User: The target is an acyl-CoA dehydrogenase family protein from Gammaproteobacteria.

Target sequence: MNKLSKMEFASQDKAVDLDALCQEIRERACAGEFDNQAYVSQDIIEKLKKIGVYRALVPKRFGGEEWSPRQFCGLIETLSKADGSVGWVASFGMSPAYLGSLPEETLKELYQNGPDVVFAGGIFPPQP

Starting binder: MSSLSKKAKEALMEMIRFEIRVYKIIIKELRKGPPSKGTKFIIKKAEKAIKKLKKILKKLENS

Folding the sequences together gives this model.
């Protein structure tokens, strides 16, 4: 059943087309861009953010999509088929699932600048 | 961590099982394609992470 990818992106206003992004990722992977490291370029990370990877599991009250684990696993599978480095970087979007037990005041502080907190900062681009 | 409530412990265990599933998906897809330095690196990191998560999961089951 492939309803997951279609339904998820049909419900998101102006979301980046997952199929188009995967095709771009496949082409760049064939050119060898991802061969030597788990690092992906900032422009791909921004596209993952726009498609909703890093807000997928964030509660709706904080601007997220509140996806199920099954929906997220389907997204990671789709991205990993295109390229494993991109799938690996996208998998960091699961981190909000661990945050659900934090006190409400802590969650408000964490998400005060938007739902994409796992994307923000140097966690994803390597820093020497 | 040793003083977690029963519900908090069960929620953490569920999230760990979810993380293991995500890494298994990545490994499965990578093994379908040709090996590369990047592929080998990611499979190794994901396998190591799964081993650590399984140890944490077992500790939580016994606490």
């Amino acid at each position: 059943m492939n309803k997951l990818s279609k339904m998820e992106f049909a419900s998101q206003d102006k979301a980046v087309d997952l199929d188009a992004l995967c095709q771009e990722i496949r082409e760049r992977a064939c050119a060898g861009e991802f061969d030597n490291q788990a690092y992906v370029s900032q422009d791909i990370i921004e596209k993952l953010k726009k498609i909703g990877v890093y807000r997928a599991l964030v509660p709706k009250r904080f601007g997220g999509e509140e996806w199920s684990p099954r929906q997220f696993c389907g997204l990671i599978e789709t991205l990993s088929k295109a390229d494993g480095s991109v799938g690996w970087v996208a998998s960091f979007g699961m981190s909000p699932a661990y945050l659900g037990s934090l006190p409400e005041e802590t969650l408000k502080e964490l998400y005060q600048n938007g739902p994409d907190v796992v994307f923000a900062g140097g966690i994803f681009p390597p820093q020497p | 961590m040793s003083s977690l409530s029963k519900k908090a412990k069960e929620a953490l265990m569920e999230m760990i099982r979810f993380e293991i599933r995500v890494y298994k998906i990545i490994i499965k897809e990578l093994r379908k394609g040709p090996p590369s330095k990047g592929t080998k690196f990611i499979i190794k990191k994901a396998e190591k992470a799964i081993k650590k998560l399984k140890k944490i999961l077992k500790k939580l089951e016994n606490s």

Reply: All structures and effects on binding here are computed predictions, not measurements.

User: The first trial makes Y23→F, E29→D and K37→S in the binder. Y23 contacts target W88 and M94, E29 meets S80 and K81 near E77, and K37 grazes D35 and N36. Is this expected to enhance or reduce affinity?

Reply: Expected to reduce it sharply, so the starting design remains the baseline. No reliable binding mode emerges, and no single substitution can be blamed.

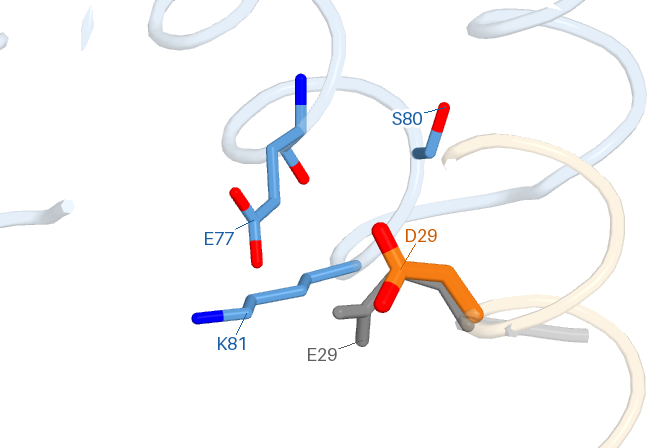
E29→D near target E77, S80 and K81, with the old side chain gray, the new orange and target residues blue. The close-ups each come from a single predicted structure, whose polar contacts are dashed; the description keeps to bonds found in a majority of the models.

User: Say we make K37→R and A46→K, where the old residues only brush target D35/N36 and W88, respectively. Gain, loss or no real change?

Reply: A large predicted loss, with no dependable placement. A long, charged lysine may crowd W88, though the arginine could also be responsible.

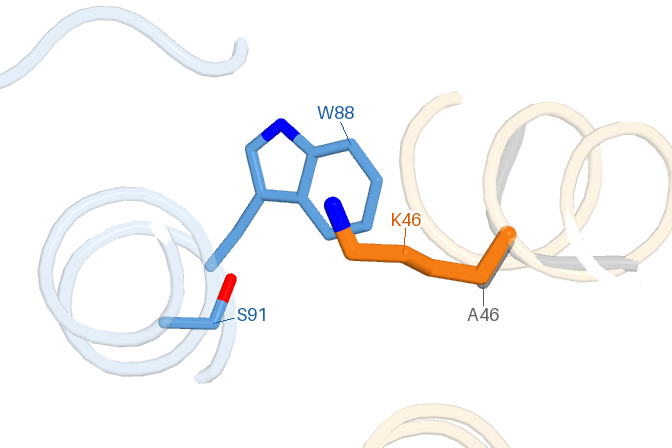
A46→K laid onto the earlier design's pose, beside target W88 and S91.

User: V22 sits against target F72, I76 and M94. What would V22→F, together with K37→A, do to binding?

Reply: Probably weaken it greatly. The complex becomes uncertain. Phenylalanine may be too bulky here, but every variant so far also replaces K37.

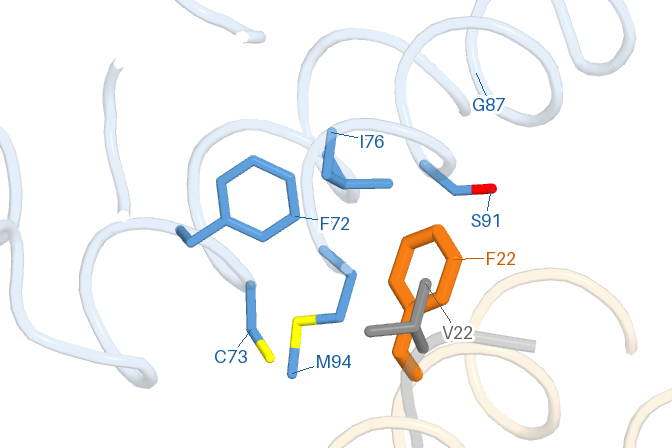
V22→F among target F72, C73, I76, G87, S91 and M94.

User: A11 has no steady contact, while F18 touches target L57, P69, F72, C73, M94 and A97. State whether A11→N with F18→L is favourable.

Reply: Favourable in the prediction, and this becomes the baseline. N11 makes no steady contact, L18 meets P69 and R70, and binder E14 gains a salt bridge to R70. Losing the ring may let the first helix settle differently, though neither substitution is isolated.

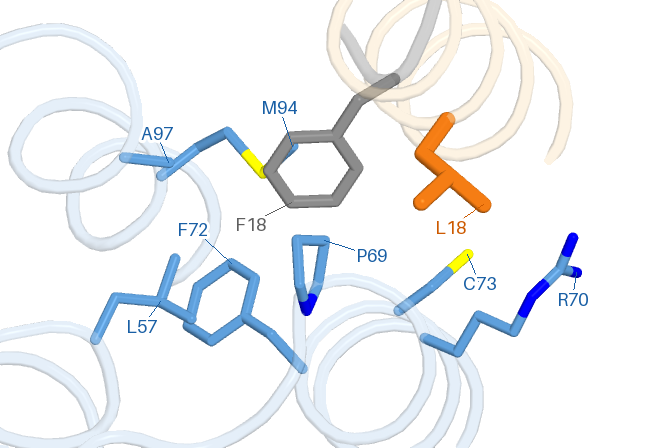
F18→L with target L57, P69, R70, F72, C73, M94 and A97.

User: I42, on the second helix, rests on target S85 and W88. Is I42→M expected to enhance or reduce affinity?

Reply: Expected to reduce it greatly. M42 keeps only W88, and the E14 salt bridge disappears. A long, flexible side chain may seat this helix less well than a compact, branched one.

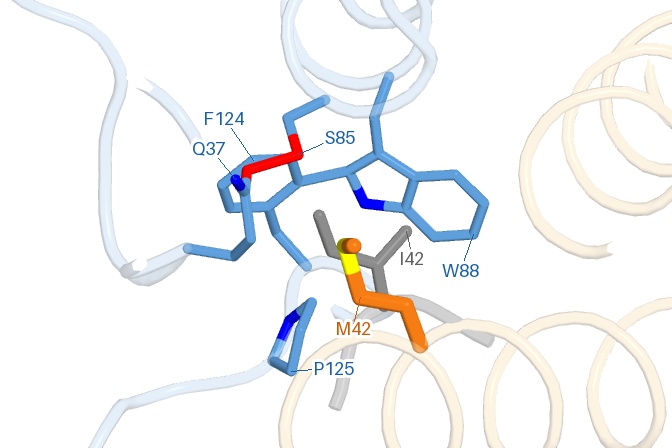
I42→M with target Q37, S85, W88, F124 and P125.

User: Suppose we introduce E29→L and T39→V. E29 lies against target S80 and K81, and T39 skims S85. Gain, loss or neither?

Reply: A large predicted loss, without a credible docked arrangement. Both substitutions put hydrocarbon beside polar target residues, which may be the cost.

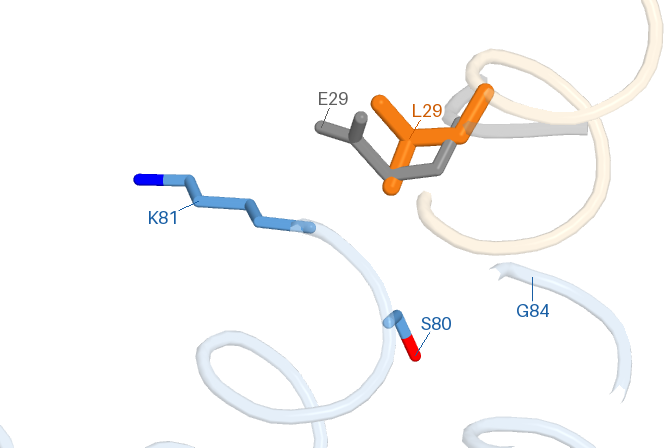
E29→L near target S80, K81 and G84.

User: E14 pairs with target R70, E19 touches M94 and hydrogen-bonds to Y98, and K45 lies on W88. What would E14→A, E19→R and K45→F do?

Reply: Probably weaken binding greatly, leaving no trustworthy pose. Alanine cannot form the salt bridge and arginine reverses a charge, but their effects cannot be separated from that of K45→F.

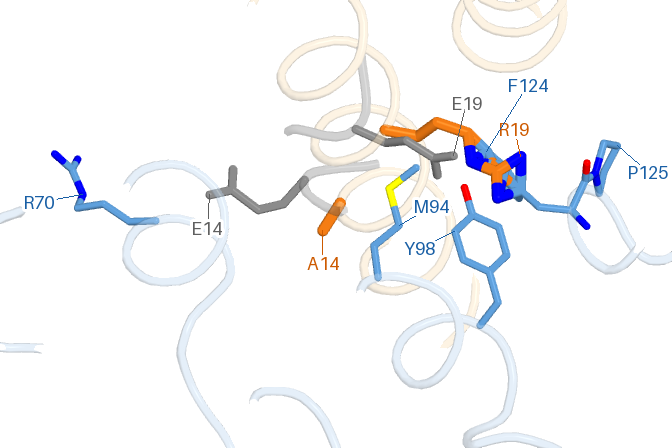
E19→R and E14→A with target R70, M94, Y98, F124 and P125.

User: L18 contacts target P69 and R70, and K45 contacts W88. Is L18→F with K45→N favourable or unfavourable?

Reply: Strongly unfavourable, as modelled. N45 still reaches W88 and F18 regains most of its hydrophobic neighbours, but the E14 salt bridge goes. The ring may hold the helix in a poorer position despite touching more residues.

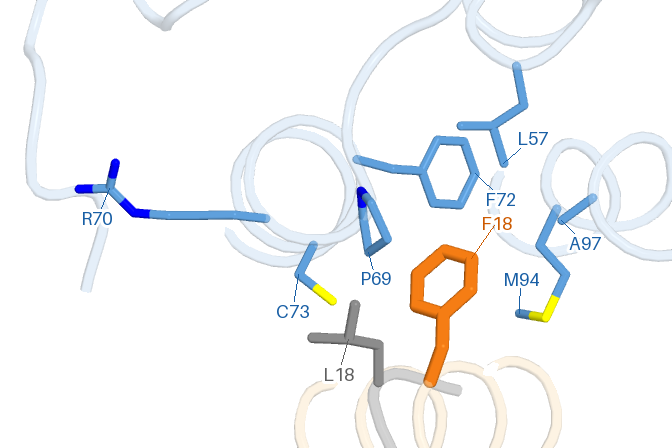
L18→F with target L57, P69, R70, F72, C73, M94 and A97.

User: Now pair L18→F with I26→T, where I26 covers target G87 and W88. Is that expected to enhance or reduce affinity?

Reply: Expected to reduce it sharply, with no convincing complex. Threonine offers W88 less hydrophobic surface, which may compound any cost of the ring.

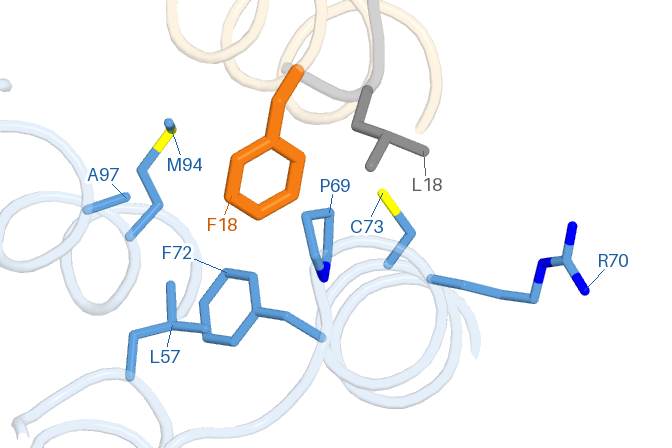
L18→F near target L57, P69, R70, F72, C73, M94 and A97.

User: Say we make M15→Y and E29→R. M15 touches target P69, A97 and Y98, with a backbone hydrogen bond to Y98, and E29 touches S80 and K81. Gain, loss or neither?

Reply: A predicted loss. R29 adds hydrogen bonds to the S80 and K81 backbone, but Y15 loses P69 and the E14 salt bridge breaks. The new bonds apparently do not compensate.

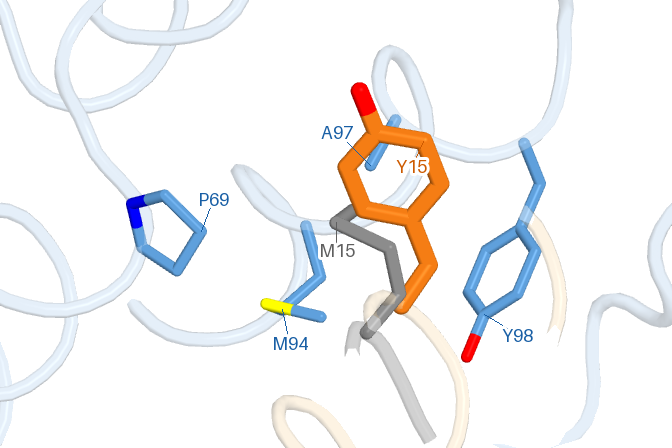
M15→Y with target P69, M94, A97 and Y98.

User: E19 touches target M94 and hydrogen-bonds to Y98. What would E19→M alone do to binding?

Reply: Probably strengthen it, so it joins the baseline. M19 gives up Y98 and nestles against F72, C73 and M94, while binder Y23 gains a hydrogen bond to S91. Methionine plausibly suits that hydrophobic patch, whereas glutamate has a polar partner in Y98.

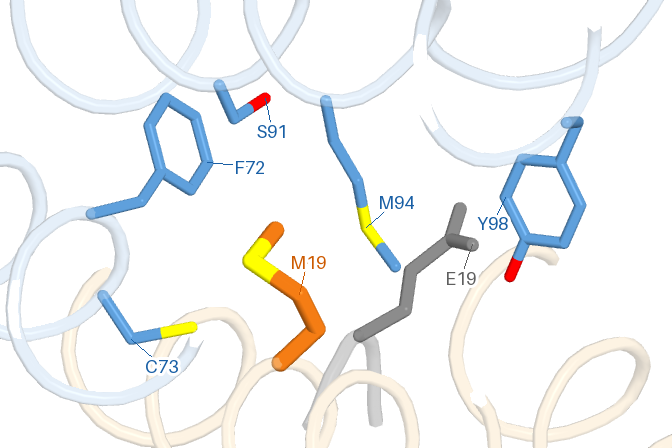
E19→M with target F72, C73, S91, M94 and Y98.

User: In this baseline, A46 contacts target W88 and I56 contacts F124. State whether A46→L with I56→V is favourable.

Reply: Predicted to be unfavourable. L46 still meets W88, but binder Y23 no longer does, and V56 loses F124. Leucine may crowd the tryptophan, or valine may be too short.

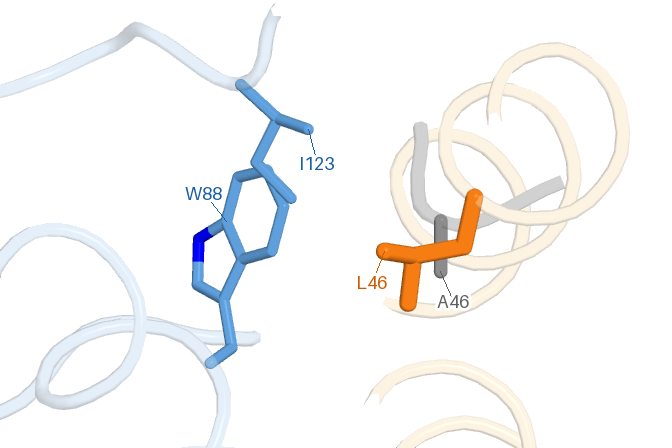
A46→L beside target W88 and I123.

User: N11 grazes target P69, L12 touches Y98, and V22 meets C73, I76 and E77. Are N11→R, L12→F and V22→I expected to enhance or reduce affinity?

Reply: Expected to reduce it. R11 brushes W67 and P69, F12 keeps Y98, I22 loses E77, and the bond from Y23 to S91 goes. All three are larger, so together they may displace the helix.

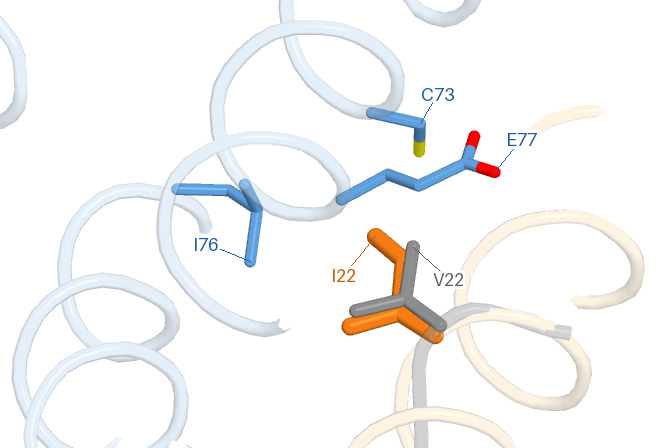
V22→I with target C73, I76 and E77.

User: Suppose we make G38→S, where glycine lightly touches the target loop at N36, Q37 and A38. Gain, loss or neither?

Reply: No real change is predicted, so G38 stays. Serine hydrogen-bonds to the D35 and Q37 backbone, but binder L12 and S36 lose contact with Y98 and N36, perhaps offsetting that.

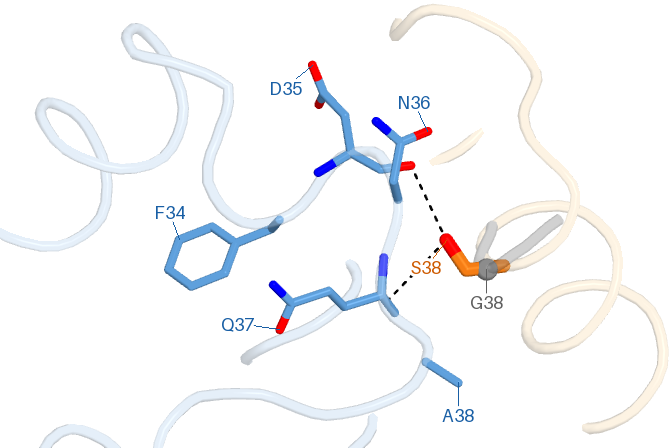
G38→S beside target F34, D35, N36, Q37 and A38.

User: V22 meets target C73, I76 and E77, and I42 meets A38, S85 and W88. What would V22→A with I42→V do?

Reply: Probably little, and neither is kept. A22 retains I76, while V42 retains A38 and W88. The lost contacts seem dispensable.

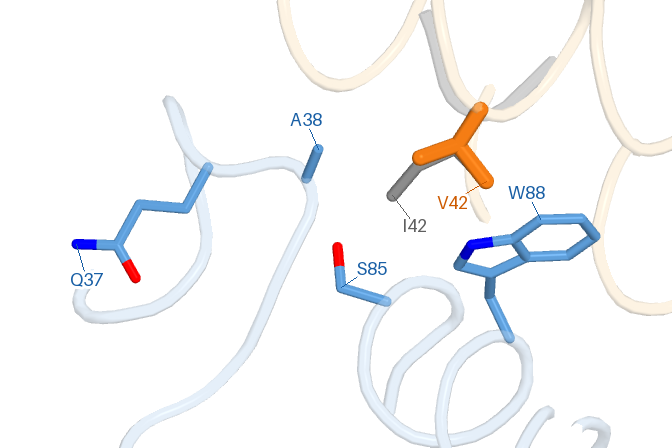
I42→V with target Q37, A38, S85 and W88.

User: Take V22→A and I42→V again and add M19→E, replacing the methionine against target F72, C73 and M94. Favourable or unfavourable?

Reply: Strongly unfavourable in the prediction, with no reliable pose. Since the pair alone is neutral, M19→E is what hurts in this setting. The trimmed interface may depend on methionine's packing.

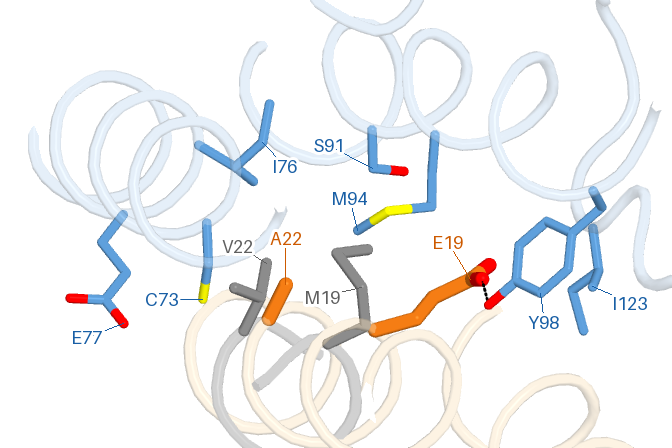
M19→E and V22→A with target C73, I76, E77, S91, M94, Y98 and I123.

User: Is V22→A by itself, at the site facing target C73, I76 and E77, expected to enhance or reduce affinity?

Reply: Expected to do neither, so V22 stays. Alanine keeps only I76, and a few contacts elsewhere lapse, suggesting that a small side chain suffices.

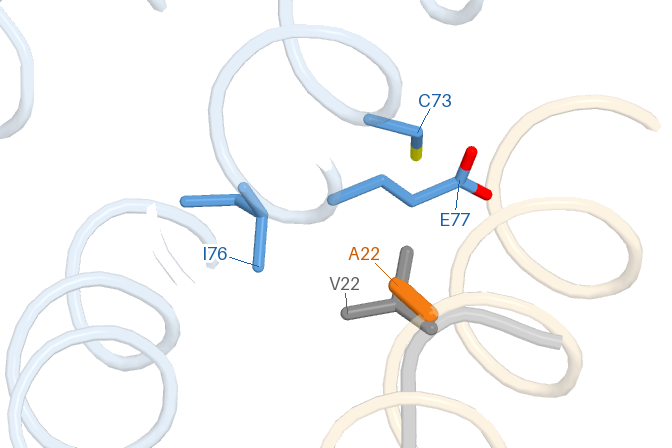
V22→A with target C73, I76 and E77.

User: Say we combine L18→V, M19→E and L30→T. L18 touches target P69, R70 and C73, M19 touches F72, C73 and M94, and L30 touches G84. Gain, loss or neither?

Reply: A predicted gain, giving a new baseline. The binder shifts: V18 meets P69 and M94, T30 only grazes G84, and E19 and the M15 backbone both hydrogen-bond to Y98, although the E14 salt bridge is lost. The smaller valine may allow a position that suits glutamate, but no substitution can take sole credit.

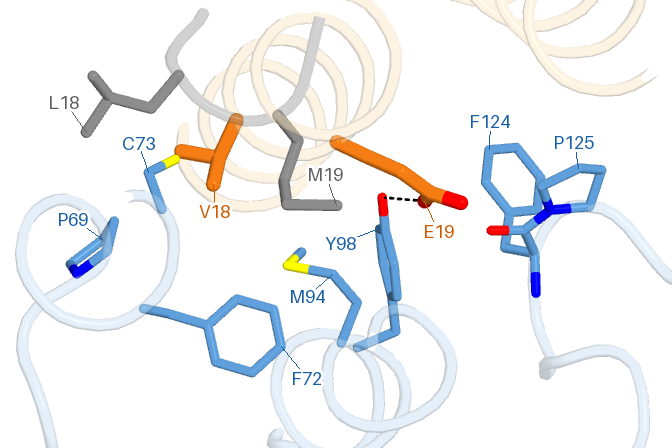
M19→E and L18→V with target P69, F72, C73, M94, Y98, F124 and P125.

User: Which design is best overall?

Reply: That one, which carries A11→N, F18→V and L30→T relative to the start. It is predicted to bind far better, with a confidently modelled interface.

Final binder: MSSLSKKAKENLMEMIRVEIRVYKIIIKETRKGPPSKGTKFIIKKAEKAIKKLKKILKKLENS

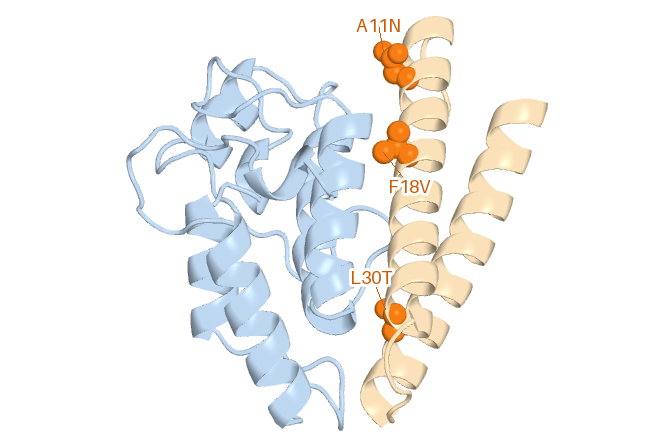
The final complex, with the target pale blue, the binder pale orange and side chains that differ from the start as orange spheres.

User: What does this target want from a binder?

Reply: The predictions favour modestly sized hydrophobic residues along the first helix: M15 against target A97 and Y98, valine or leucine at 18 against P69, valine or alanine at 22 against I76, and I26 against W88. Binder Y23, K45 and a branched residue at 42, isoleucine or valine, also cover W88. L53 and I56 reach target F124, while the backbone at binder 37 and 38 bonds to D35.

Position 19 depends on its neighbours. Methionine is favoured alongside L18, while glutamate bonded to target Y98 features in the best design, alongside V18 and T30.

The predictions argue against methionine at 42. Less certainly, because these changes come in combinations, they disfavour rings at 18 or 22, bulk at 46, and replacing E29 or K37. Extra contacts alone do not reliably improve predicted binding, and even the salt bridge to target R70 is absent from the best design.